The target is Plasmid stabilization system protein ParE, from Pseudomonadota.

Target sequence: MQLEWTQFALQDVERLSKFLFIRNPEAARKVVIMLADAPEMLLLHPQVGPPDESWYPREVRSLFVGSYEMIYELTDSHIIILRIWHTKEDR

Starting minibinder: MSKLEQAEVFLRIFLELTGNPEGVEEGAEAAEKIKEAKESGEEDEEVGEALLREVMRLFRKYLREEE

This is the structural model for those sequences.
């Protein structure tokens, strides 16, 4: 099982960390390490996040990490981090 | 996205966030390794994975203490 980040997911990490860093550098550091480390749980427990059936037939799930939601896809061989956003962001 | 490209992005984030002089120094060394890999054409998956692991080690070593 391999963990992969999309370009969009990495851009989300950078966007969220830079936005927070301007307001609270200490919080930004904690959030970045939290987000960077969280997907390791998925290697151990790939189905821990609740599924979003609207993506069917793709198995897409959410991992909630603090105030953030990591959207990931689970395939036979990969865990793919698709997007990350703050749970209070309106979409 | 290649592992080397991922390492580059995470390293950029690390350098923007670290306030530790030792972290800045180690980060600069990692940046040189990434630059050398790109210039030499040694951008294979194994080199990229090693550099990504090194960058993630820096995150855990220098940013974790802010808890």

Every structure and binding effect described here is predicted, and nothing has been measured.

## Two arginines and a ring

What do R12K, F59Y and R60M do together? Binder R12 forms a salt bridge with target E14, F59 rests on target V32, and R60 pairs with target D37 and E40.

The mutant scores level with the start, which remains the running best. K12 and Y59 keep those partners, while M60 trades its salt bridges for packing against target I33 and D37, perhaps an even exchange.

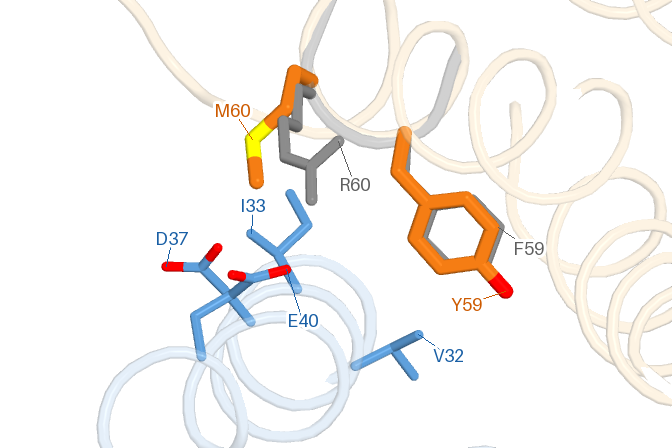
R60M and F59Y beside target V32, I33, D37 and E40, with old side chains gray, new ones orange and target residues blue. Only one of the repeated predictions is pictured each time, with dashes for its possible hydrogen bonds; a bond that most other predictions lack is treated as absent in the text.

## Hydrophobic shapes in helix 1

How does the binder take I13M with L17V? Its I13 touches target E14 and V32, and its L17 sits among target F21, A28, R29 and V32.

The pair is expected to hurt and is dropped. No reliable bound structure emerges, so a poorer hydrophobic fit is only a guess.

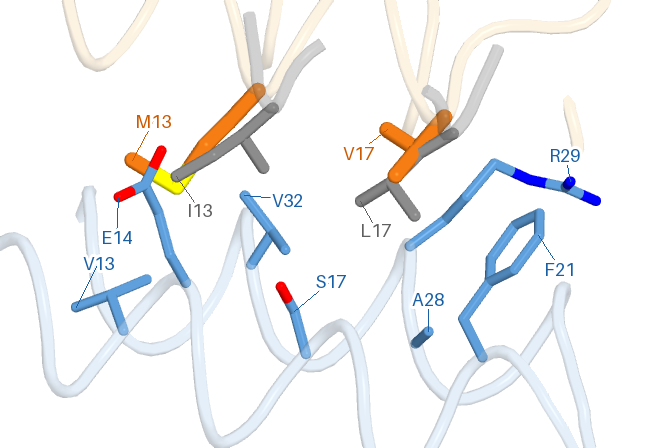
I13M and L17V near target E14, F21, A28, R29 and V32.

## A loop charge and a hydroxyl

What if F59Y comes with G19E? The binder's loop residue G19 only grazes target R29, while F59 lies against target V32.

This mutant is more likely to bind, by the model, and becomes the running best. Y59 stays on V32, and E19 brushes target F21 and R29. An acid near that arginine may be useful, but the contacts change little and neither substitution is tested alone.

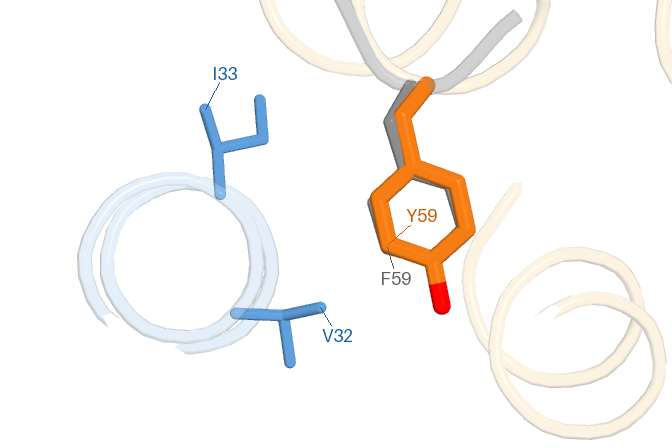
F59Y beside target V32 and I33.

## Bulk near target L10

What comes of Q6L and V9W? Binder Q6 packs against target W5 and L10, and binder V9 also meets L10.

The mutant scores far below the running best and cannot be placed on the target with confidence. Tryptophan may be too large here, or the glutamine's polar tip may matter.

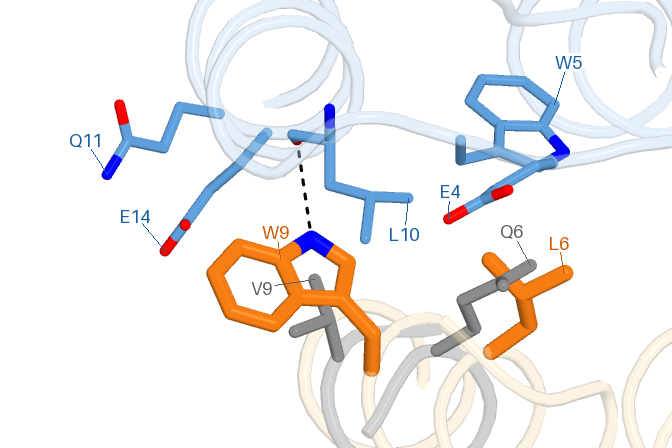
Q6L and V9W near target E4, W5, L10, Q11 and E14.

## Methionine in the loop

What does E19M do alone? The binder's glutamate lies at the fringe of target F21 and R29.

The substitution is computed to be unfavorable, so E19 stays. Methionine keeps only a glancing contact with R29, and probably leaves a long, greasy side chain exposed for little return.

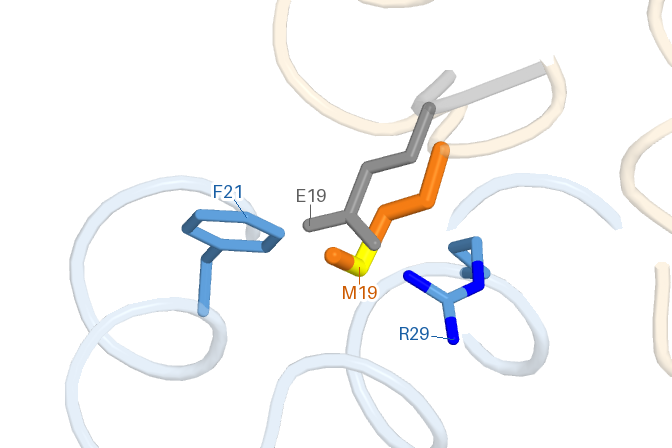
E19M beside target F21 and R29.

## A ring at the N-terminus

How does M1F fare? The binder's first residue lies along target T6, Q7 and L10.

It is expected to reduce affinity and is not kept. Phenylalanine reaches Q7 and L10 but loses T6, suggesting that flexible methionine follows this surface better than a rigid ring.

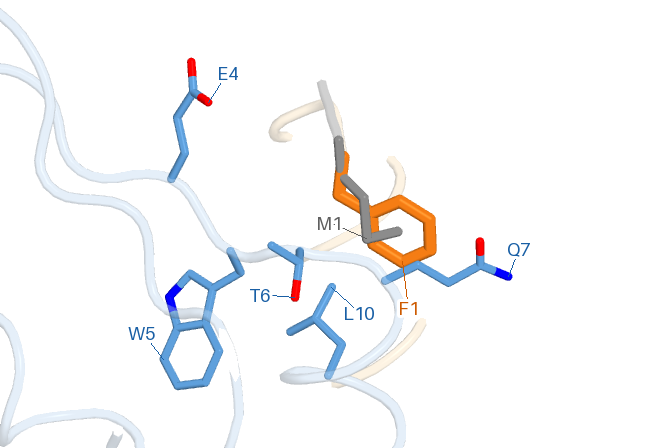
M1F near target T6, Q7 and L10.

## Changing two charges

What happens with E16K and R64F? Binder E16 forms a salt bridge with target K18 while sitting near the like-charged target E14. Binder R64 touches target I33.

The mutant is far less likely to bind, by the model, and yields no trustworthy complex. Lysine could be repelled by K18, although R64F may be responsible too.

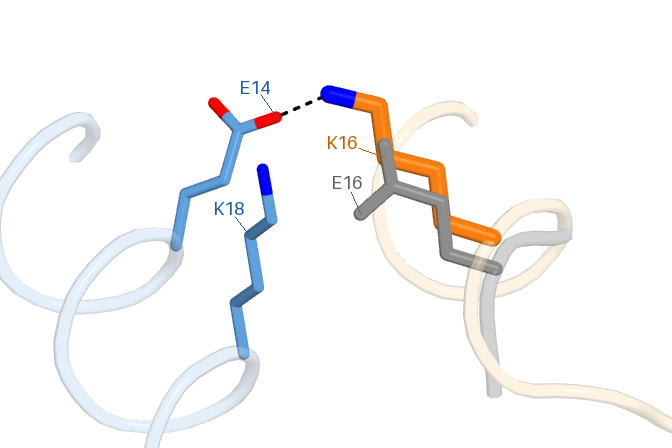
E16K beside target E14 and K18.

## Proline in the loop

What about E19P, which replaces the binder glutamate that skims target F21 and R29?

The effect is computed to be neutral, and the running best keeps E19. Proline packs against R29, so packing or a stiffer loop may compensate for the charge. An acid does not appear essential here.

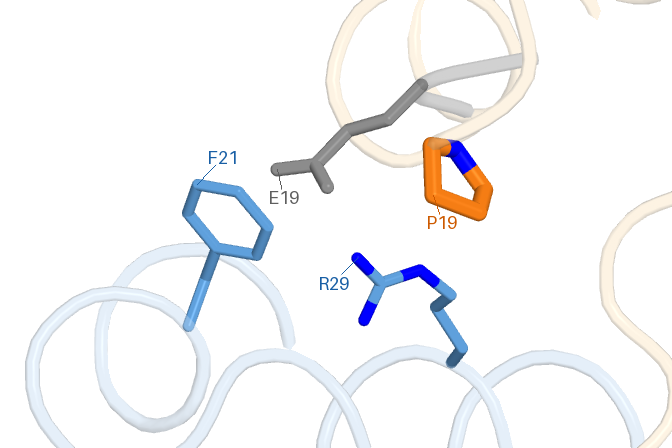
E19P beside target F21 and R29.

## Both ends of the chain

How do M1S, Q6K and R64F combine? M1 covers target T6, Q7 and L10, Q6 meets target W5 and L10, and R64 touches target I33.

They are expected to hurt badly, and no dependable binding geometry is found. Both mutants that replace Q6 fare very poorly, but so do both carrying R64F, which leaves the cause unresolved.

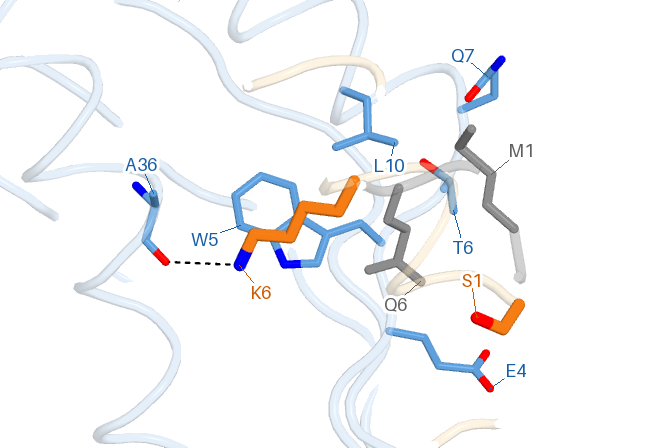
M1S and Q6K near target W5, T6, Q7 and L10.

## Alanine at position 9

What follows from V9A, trimming the binder valine that leans on target L10?

It is expected to enhance affinity and joins the running best. Alanine still reaches L10, and binder L17 gains a contact with target S17. Alanine favors helices more than valine does, and its smaller size may let helix 1 settle more comfortably against the target.

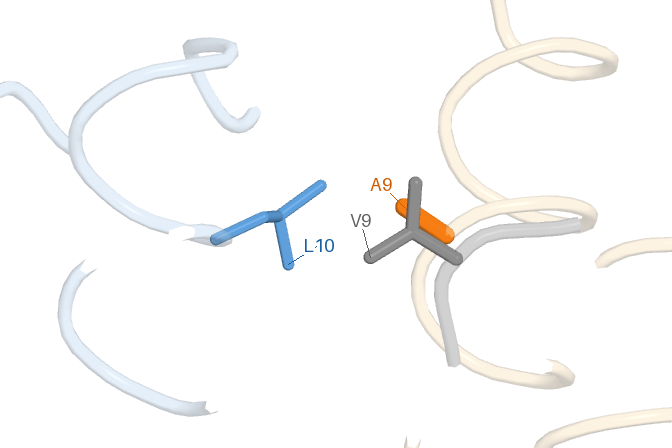
V9A beside target L10.

## Two sites on helix 3

Where do L52K and Y59I lead? Binder L52 has no lasting contact with the target, while Y59 covers target V32 and I33.

The mutant scores above the running best and replaces it. K52 hydrogen-bonds to the backbone of target L3, I59 holds target I33, and binder L63 picks up V32. Binder M1 loses contacts with target E4 and T6, as does binder L17 with target S17. The new hydrogen bond and the repacking may outweigh those losses, though their shares cannot be separated.

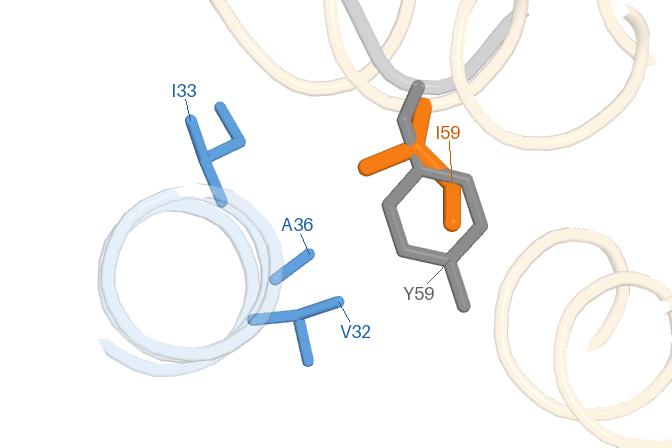
Y59I near target V32, I33 and A36.

## Glycine, tyrosine and isoleucine

What is the effect of A9G, R12Y and L63I? A9 touches target L10, R12 pairs with target E14, and L63 spans target R29, V32 and I33.

The combination is computed to be strongly unfavorable. G9 scarcely reaches L10, Y12 meets E14 without a salt bridge, and I63 keeps only I33. Binder Q6 also leaves L10, and R60 parts from target E40. New contacts from binder M1 and E45 apparently cannot compensate, and glycine may loosen the helix as well.

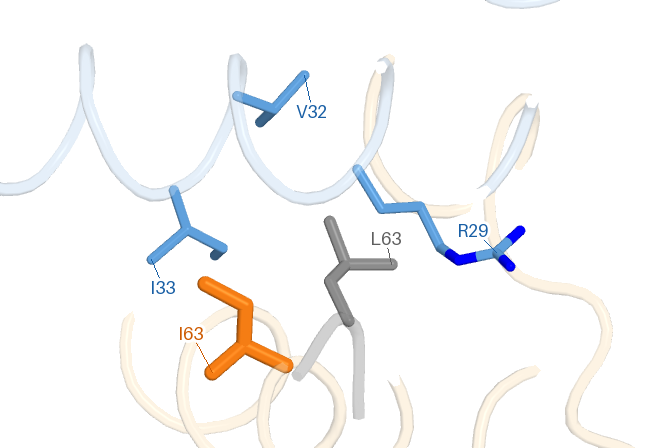
L63I beside target R29, V32 and I33.

## Swapping two leucines

How does L17V behave alongside L63M? Binder L17 contacts target F21, A28, R29 and V32, and binder L63 contacts target R29, V32 and I33.

The mutant is about as likely to bind, by the model, and is not adopted. V17 retains F21 and R29, including a backbone hydrogen bond to the latter, while M63 keeps all of leucine's partners. Binder E16 loses its bridge to target K18, possibly offset by new packing from E16 and R60. Valine is tolerable at 17, at least in this setting.

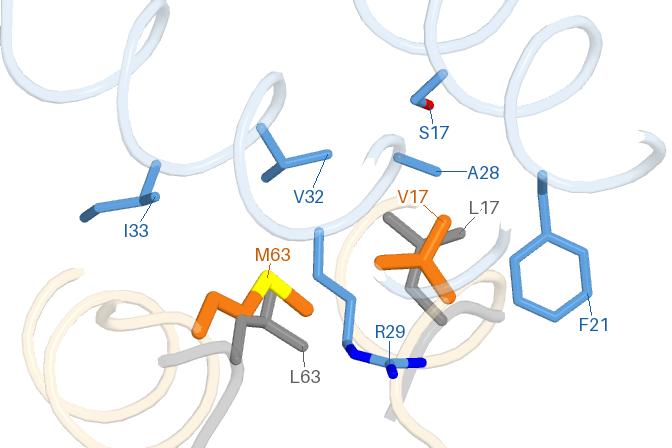
L17V and L63M among target F21, A28, R29, V32 and I33.

## Shorter acids at the tail

Do E65D and E67D matter? Both binder glutamates only just reach target E26.

Affinity is expected to stay about the same, and the running best stands. D65 has no stable partner, while D67 presses against E26, where repulsion between acids may cancel any packing benefit.

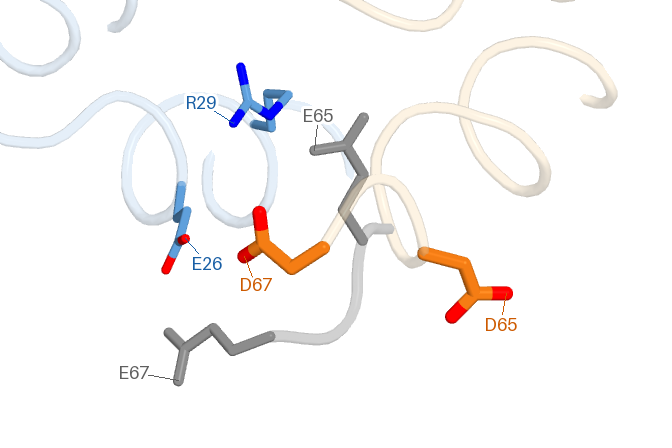
E65D and E67D near target E26 and R29, with the old binder laid onto the new pose.

## The two leucines again

What if the substitutions are L17K and L63F? These binder leucines share target R29 and V32, with L17 also on target F21 and A28, and L63 on target I33.

The mutant scores below the running best. K17 hydrogen-bonds to target S17 but no longer packs against A28 or R29, F63 loses I33, and binder E16 loses its bridge to target K18. Placing a charge in a hydrophobic patch may cost more than the hydrogen bond returns, though the ring could also contribute.

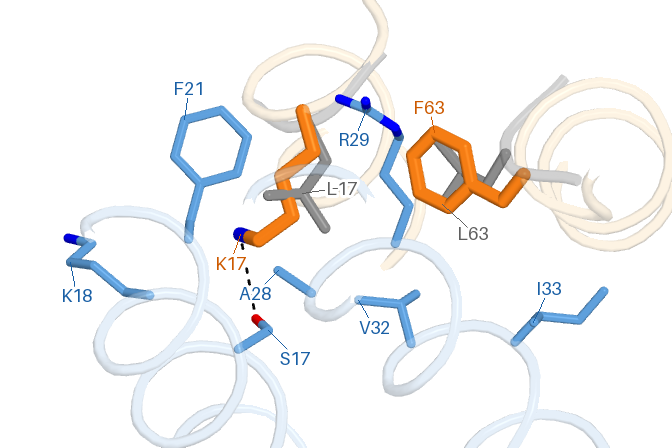
L17K and L63F among target S17, F21, A28, R29, V32 and I33.

## Leucine and an amide

What do M56L and E67Q bring? Binder M56 rests on target A36, and E67 grazes target E26.

They are expected to help, and both carry forward. L56 makes only faint contact with A36 and Q67 has no steady partner, but binder I59 gains target V32. The contacts offer little explanation. Subtle repacking and the removal of an acid near E26 are both plausible.

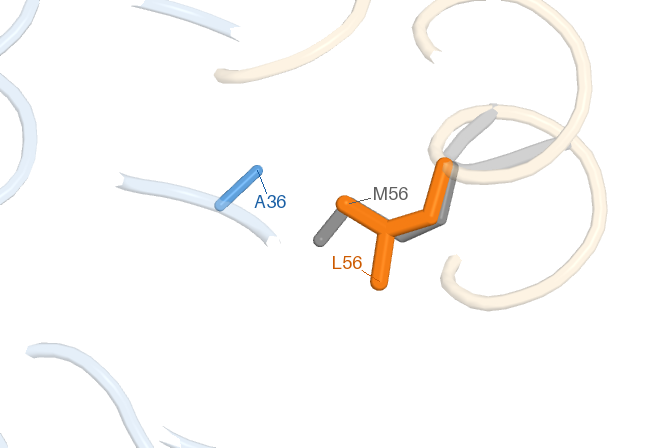
M56L beside target A36.

## Around the tip of helix 3

How do Y62L, L63R and E66I play out? Binder Y62 and E66 make no persistent target contact, whereas L63 packs against target R29, V32 and I33.

The trio is computed to be favorable and gives a new running best. L62 meets target R29 and I33, I66 meets target R29 and K30, and R63 keeps I33. Binder E65 exchanges a salt bridge with K30 for a backbone hydrogen bond to R29, while binder E16 and L17 add packing. The gain may come from aliphatic side chains covering I33 and the hydrocarbon stems of the target's arginine and lysine.

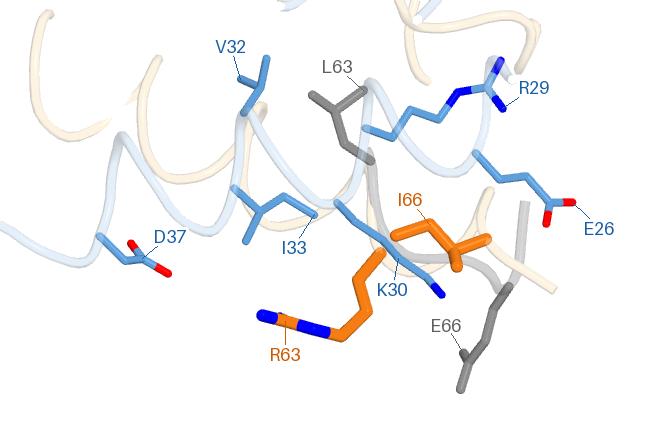
L63R and E66I near target R29, K30, V32 and I33.

## The resulting design

That mutant is the overall best and is far more likely to bind than the start, by the model. It carries V9A, G19E, L52K, M56L, F59I, Y62L, L63R, E66I and E67Q, and its interface is predicted with confidence.

Final sequence: MSKLEQAEAFLRIFLELTENPEGVEEGAEAAEKIKEAKESGEEDEEVGEALKREVLRLIRKLRREIQ

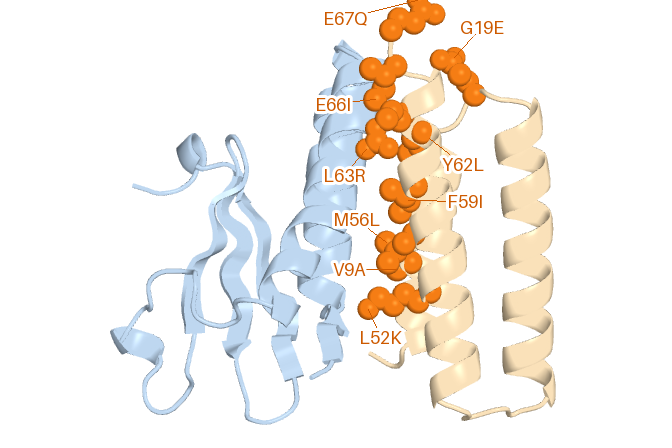
The whole final complex, with the target pale blue, the binder pale orange and side chains that differ from the start as orange spheres.

## What ParE wants from a binder

On helix 1, the predictions favor flexible M1, polar Q6, small A9 and aromatic F10 around target W5 and L10. Alanine at 9 is the only gain traced to a single substitution. Further along, hydrophobic I13 and L17 cover the patch around target F21 and V32, flanked by salt bridges from binder R12 to target E14 and from binder E16 to target K18. Loop position 19 accepts glutamate or proline, and in the final model the glutamate pairs with target R29.

On helix 3 and the tail, they favor a hydrogen-bond donor at 52 for the backbone of target L3, and aliphatic residues at 59, 62 and 66 against target R29, K30, V32 and I33. Binder R60 pairs with target D37, though its charge seems replaceable. These preferences rest on grouped substitutions and are less certain.

The predictions argue against phenylalanine at binder position 1 and methionine at 19. Combined mutants also suggest avoiding glycine or tryptophan at 9, lysine at 16 or 17, phenylalanine at 64, and the loss of Q6.